# A nanobody on the strands and loops of a CHRD domain

The surface covered by this nanobody was a patch of β-strands and neighbouring loops on a CHRD domain-containing protein from an unclassified *Novosphingobium*. It offered a cluster of histidines, a largely nonpolar stretch of strand, and charged side chains of both signs. All structures and outcomes here are model predictions, and experiments might show different effects on binding.

Target sequence: MRKIIPTLAAAAFVLIAPHAQAKPVTLTAALTGPAETGGGDADGTGGFKAEADDETGDFCFTLWAENTTKPTMAHVHEGAAGADGKPVATLEVTGKDSDSCIAMEPELVKKIIAAPQDYYVNVHTVDFPKGAVRGQLEVK

Starting nanobody: QVQLQESGGGLVQAGGSLRLSCAASGSSVRLYDMTWYRQAPGKQREWVATMFPNGVSDYASSVEGRFTLSRDNAKNTVYLQMNSLKPEDTAVYYCNLLRGVVQYWGQGTQVTVSS

Residues are numbered sequentially along each chain, not by an antibody scheme. The nanobody's CDR1 and CDR2 loops met the target's histidines, its framework residues Tyr37 and Trp47 rested against target Lys86, and CDR3 lay along the strand from target Pro87 to Thr90. Each variant carried two nanobody mutations and was compared with the template, the best design up to that point.

## Target His75 and the loops around it

The first variant changed aspartate 33 to threonine and asparagine 54 to tryptophan. Asp33 had hydrogen-bonded to target His75 and packed against it and Pro87, while Asn54 had touched target Met73 and hydrogen-bonded to the backbone of Pro129. The variant scored far below the template, with no reliable binding pose. A shorter side chain at 33 and a bulky ring at 54 could each have broken a hydrogen bond.

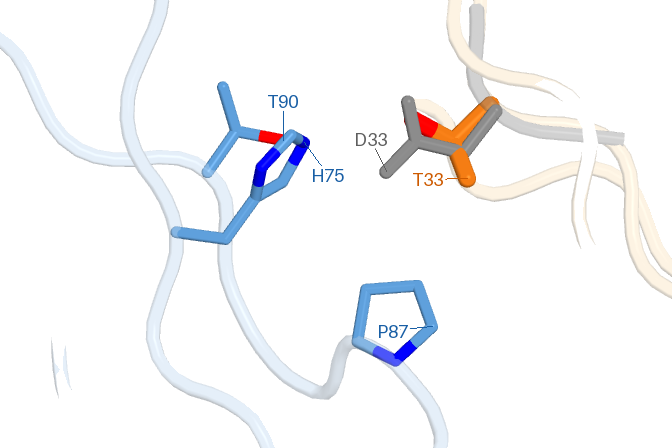
Aspartate 33 to threonine, laid onto the template's pose near target His75, Pro87 and Thr90, with the old side chain gray, the new one orange and target residues blue. Throughout, dashed lines are the polar contacts of just the one model drawn; the text counts only contacts that most of the models share.

Next came aspartate 58 to threonine and glycine 100 to glutamine. Asp58 had sat close to target Asp84, and Gly100 had formed a backbone-to-backbone hydrogen bond with target Thr90. This pair scored above the template and replaced it. Thr58 only grazed Asp84 and Gln100 kept the backbone bond, although nanobody Ser57 lost its backbone hydrogen bond to target Lys130. Relief of repulsion between two negative charges was the likeliest benefit.

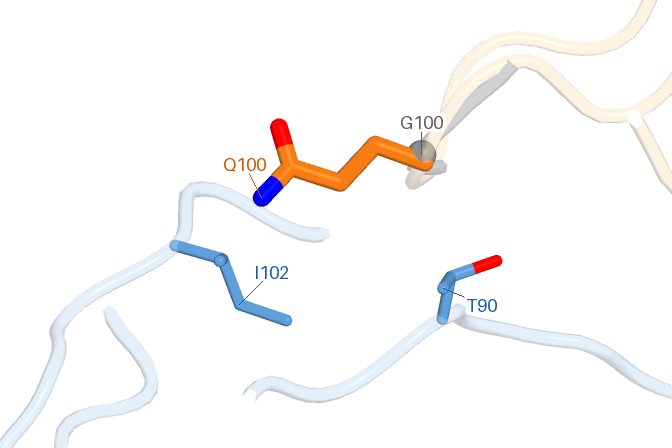
Glycine 100 to glutamine, with target Thr90 and Ile102.

Serine 57 to alanine was then combined with threonine 58 to aspartate. The old residues had been in slight contact with target Lys130 and Asp84, respectively. The result scored below the template. Ala57 regained the backbone bond to Lys130, but Asp58 again faced Asp84, and that repulsion may have outweighed the recovered bond.

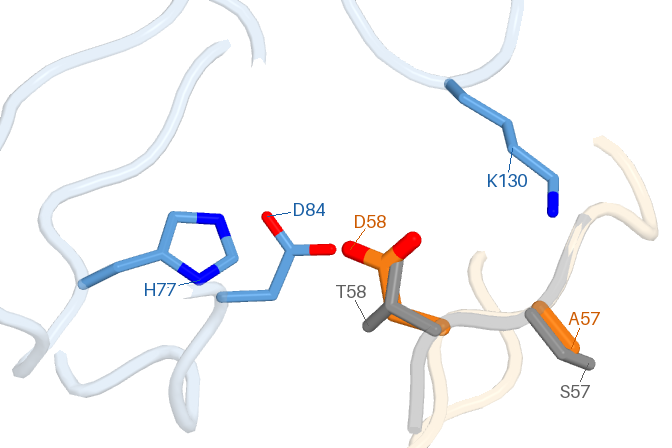
Threonine 58 to aspartate and serine 57 to alanine, with target His77, Asp84 and Lys130.

## The strand from target Pro87 to Thr90

Threonine 35 to leucine and valine 101 to leucine altered a residue that brushed target Pro87 and another that packed against target Ala89. The variant scored far below the template and could not be docked with confidence. Leucine reaches farther than either old side chain, so crowding at one of the sites was plausible.

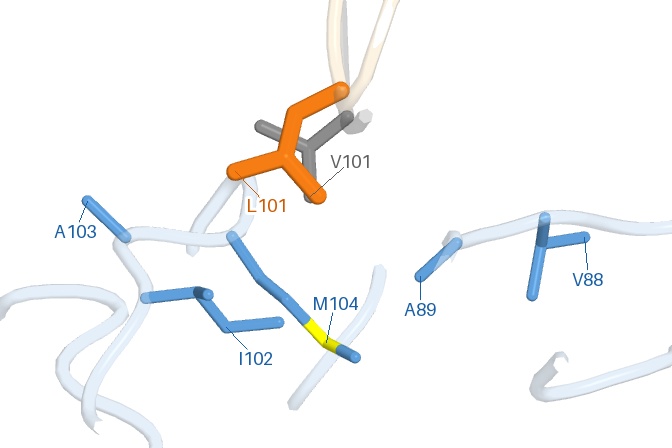
Valine 101 to leucine, with target Val88, Ala89, Ile102, Ala103 and Met104.

Another variant paired serine 57 to asparagine with leucine 98 to phenylalanine. Ser57 had only skimmed target Lys130, whereas Leu98 had lain across target Pro87, Val88 and Ala89. It too scored far below the template, without a dependable pose. A rigid ring may have fitted the strand less well than leucine, though Asn57 could also have contributed.

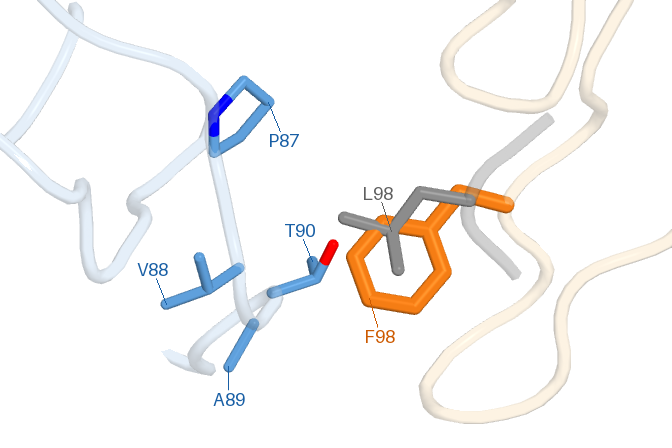
Leucine 98 to phenylalanine, with target Pro87, Val88, Ala89 and Thr90.

## The histidine cluster

Phenylalanine 52 to tyrosine was tried with serine 57 to histidine. Phe52 had nestled among target Met73, His75, His77 and His124, and Ser57 had been at the fringe of target Lys130. The combination scored far below the template, and its placement was uncertain. Either the added hydroxyl or the larger residue at 57 might have been responsible.

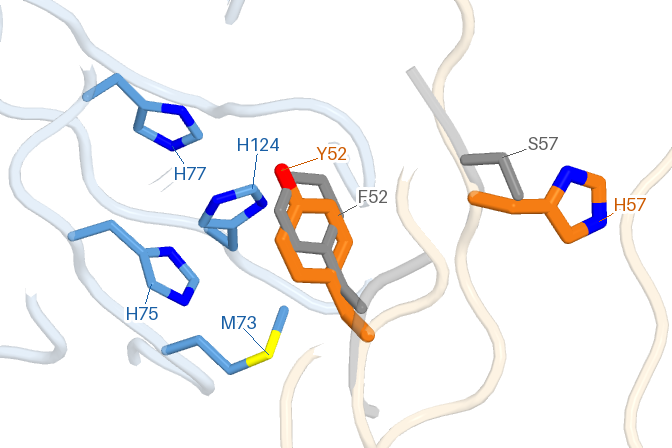
Phenylalanine 52 to tyrosine and serine 57 to histidine, with target Met73, His75, His77 and His124.

Phenylalanine 52 to tyrosine appeared again, now with threonine 35 to leucine, changing the ring in the histidine cluster and the light contact with target Pro87. This variant scored about level with the template, which was retained. Tyr52 kept the phenylalanine's partners, and Leu35 packed against Pro87. Both could evidently be accommodated, which shifted suspicion for the earlier losses toward His57 and Leu101.

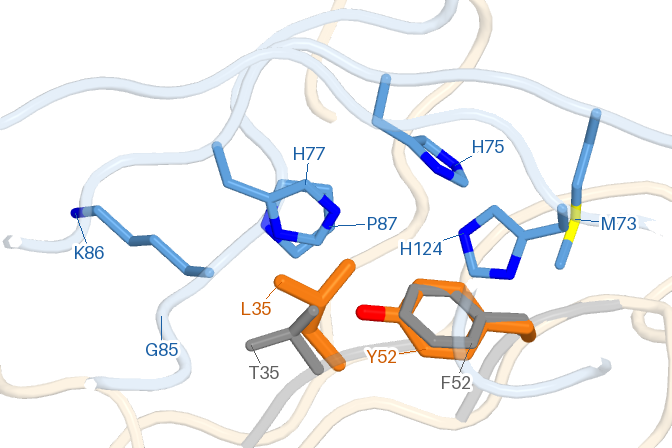
Phenylalanine 52 to tyrosine and threonine 35 to leucine, with target residues including Met73, His75, His77, Pro87 and His124.

## The Asp84 loop and the CDR3 edge

Threonine 58 to histidine and valine 101 to methionine replaced the residues that grazed target Asp84 and rested on target Ala89. The pair scored far below the template and gave no trustworthy complex. A longer side chain at 101 had again accompanied a lost pose, suggesting limited room there, although His58 was not tested separately.

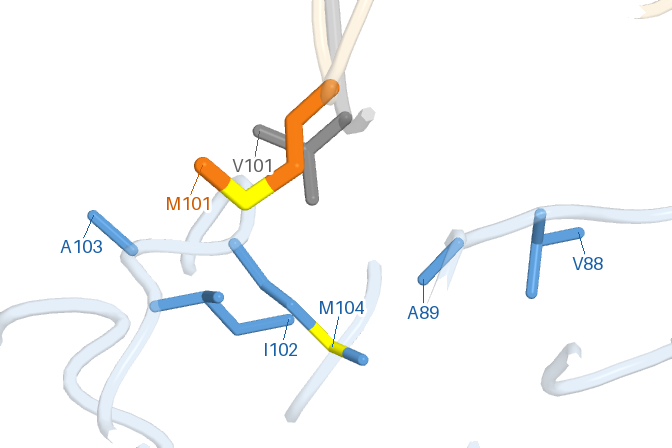
Valine 101 to methionine, with target Val88, Ala89, Ile102, Ala103 and Met104.

The following variant made the changes tyrosine 59 to histidine and glutamine 100 to glycine. Tyr59 had no persistent target contact, and Gln100 had bonded through its backbone to target Thr90. Scoring above the template, it became the new one, with Thr58, His59 and the original Gly100. His59 also stayed clear of the target and Gly100 kept the bond, so these contacts did not explain the gain. Thr58 now packed against target Asp84.

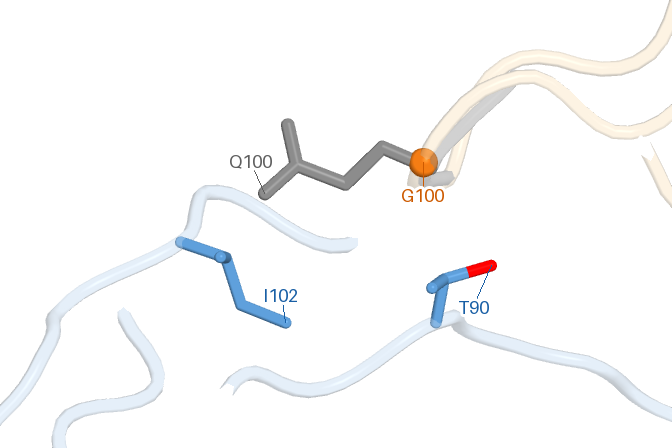
Glutamine 100 to glycine, with target Thr90 and Ile102.

Serine 57 to alanine and threonine 58 to aspartate were repeated on this template, where Ser57 brushed target Lys130 and Thr58 leaned on target Asp84. This time they scored far below the template. Ala57 remained in slight contact with Lys130, while Asp58 pressed against Asp84. The like charges probably repelled, now with no recovered backbone bond to offset them.

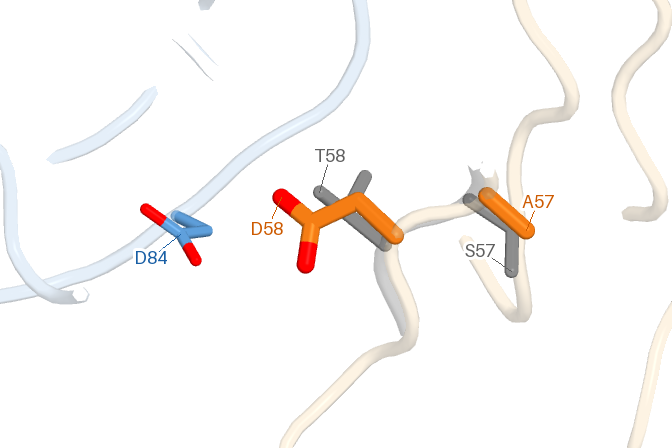
Threonine 58 to aspartate and serine 57 to alanine, with target Asp84.

Threonine 58 to aspartate was next joined by glycine 100 to glutamine, at the contact with target Asp84 and the backbone bond to target Thr90. The variant scored below the template. Gln100 preserved that bond and added packing against target Ile102, but any benefit appeared too small to pay for a carboxylate beside Asp84.

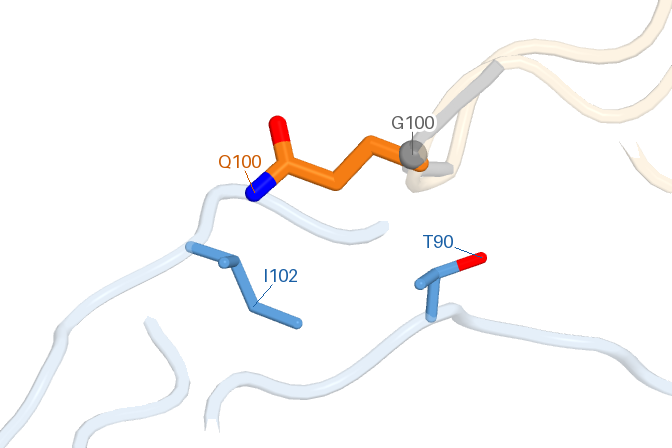
Glycine 100 to glutamine, with target Thr90 and Ile102.

Methionine 34 to isoleucine, at a position with no lasting target contact, was also combined with threonine 58 to aspartate, which replaced the neutral partner of target Asp84. Again the design scored below the template. Ile34 stayed off the target, while Asp58 lay against Asp84. With this second mutation away from the interface, charge repulsion was the simplest reading.

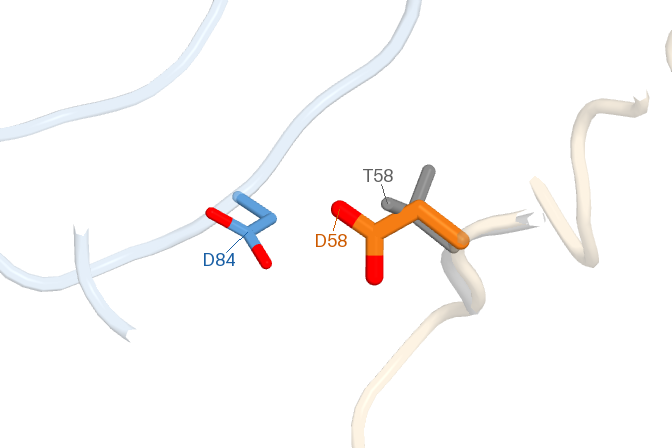
Threonine 58 to aspartate, with target Asp84.

## Around target His75 and Pro87

Aspartate 33 to glutamate and leucine 98 to tyrosine changed the hydrogen-bond partner of target His75 and the residue covering target Pro87, Val88 and Ala89. The variant scored far below the template, and no convincing pose emerged. Glutamate kept the charge but may have overreached the histidine, and tyrosine may have been too large for the strand.

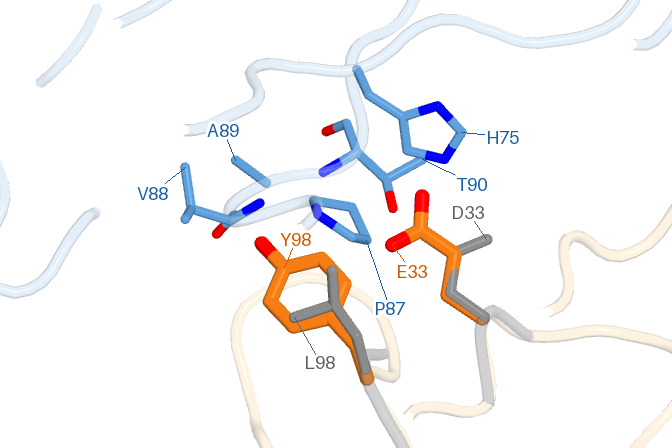
Aspartate 33 to glutamate and leucine 98 to tyrosine, laid onto the template's pose, with target His75 and Pro87 through Thr90.

Threonine 50 to histidine was then paired with leucine 98 to tyrosine. Both old residues had packed against target Pro87, with Leu98 extending to Val88 and Ala89. This design also scored far below the template, its position on the target unresolved. Two rings may have overfilled the space around the proline.

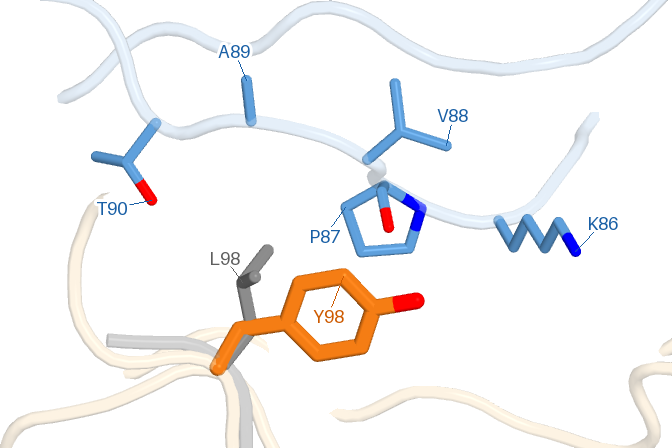
Leucine 98 to tyrosine, laid onto the template's pose, with target Lys86 through Thr90.

Arginine 30 to serine accompanied phenylalanine 52 to tyrosine. Arg30 had made no regular target contact, while Phe52 had occupied the histidine cluster. The variant scored above the template, and both mutations were carried forward. Ser30 remained off the target, and Tyr52 touched the same Met73, His75, His77 and His124. A hydroxyl may suit this partly polar site, but tyrosine had brought no gain in its other pairings, and the contacts left the improvement unexplained.

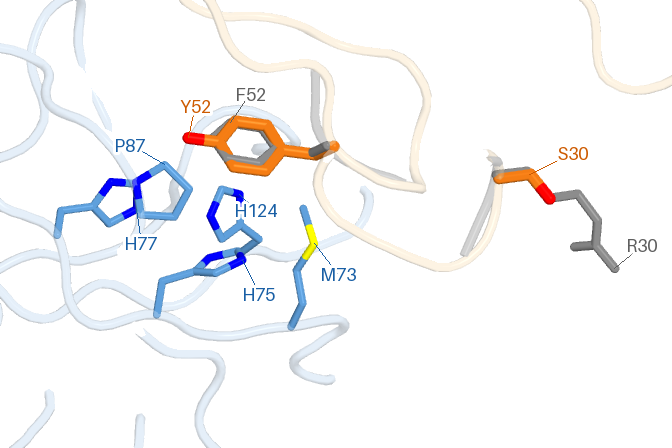
Phenylalanine 52 to tyrosine and arginine 30 to serine, with target Met73, His75, His77, Pro87 and His124.

Leucine 98 to proline and glycine 100 to serine altered the packing on target Pro87, Val88 and Ala89 and the residue bonded to target Thr90. The pair scored far below the template and lacked a credible pose. Proline shortens the side chain and restricts the backbone, which could have distorted CDR3. Since position 100 had accepted glutamine, serine seemed the less likely cause.

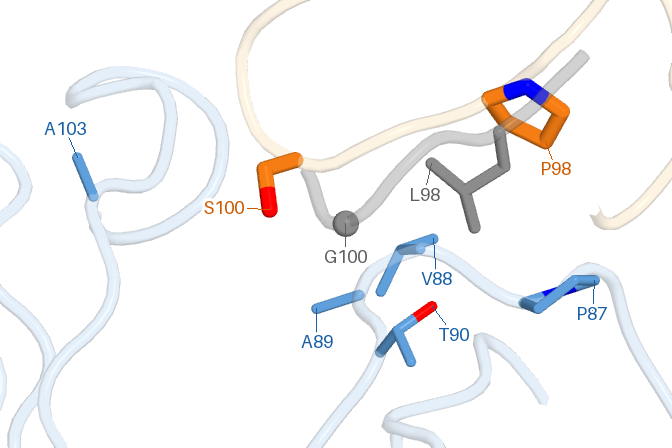
Leucine 98 to proline and glycine 100 to serine, with target Pro87 through Thr90 and Ala103.

## The assembled interface

The best design carried arginine 30 to serine, phenylalanine 52 to tyrosine, aspartate 58 to threonine and tyrosine 59 to histidine. It scored far above the starting nanobody, and its interface was predicted with confidence.

Final nanobody: QVQLQESGGGLVQAGGSLRLSCAASGSSVSLYDMTWYRQAPGKQREWVATMYPNGVSTHASSVEGRFTLSRDNAKNTVYLQMNSLKPEDTAVYYCNLLRGVVQYWGQGTQVTVSS

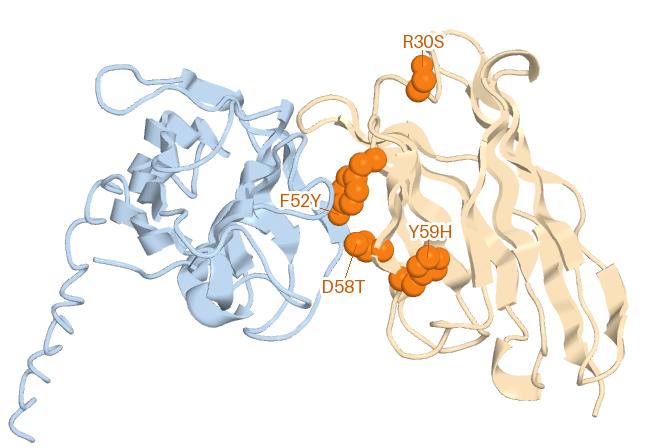
The whole final complex, with the target pale blue, the nanobody pale orange and side chains that differ from the start as orange spheres.

## What this target wants from a binder

The predictions favored a small, neutral residue such as threonine at nanobody position 58, facing target Asp84. Every return to aspartate scored lower, making this the most consistent lesson, although no mutation was tested alone.

At the histidine cluster, they favored an aromatic ring at nanobody position 52, with tyrosine in the best design and phenylalanine also fitting. Beside it, nanobody Asp33 hydrogen-bonded to target His75, Asn54 bonded to the backbone of target Pro129, and Val56 packed against that loop.

Along the strand, the preference was for compact side chains: nanobody Thr50 on target Pro87, Leu98 across Pro87 to Ala89, and Val101 against Ala89 and Ile102. Position 100 bonded to target Thr90 through its backbone, for which glycine sufficed. Framework Tyr37 and Trp47 covered target Lys86 but were never varied. Ser30 and His59 came with gains, yet had no steady target contact.

The predictions argued against a negative charge at nanobody position 58 and, with the caution due to paired mutations, against replacing Asp33 or Asn54, enlarging residues 50, 57 or 101, or putting an aromatic ring or proline at 98.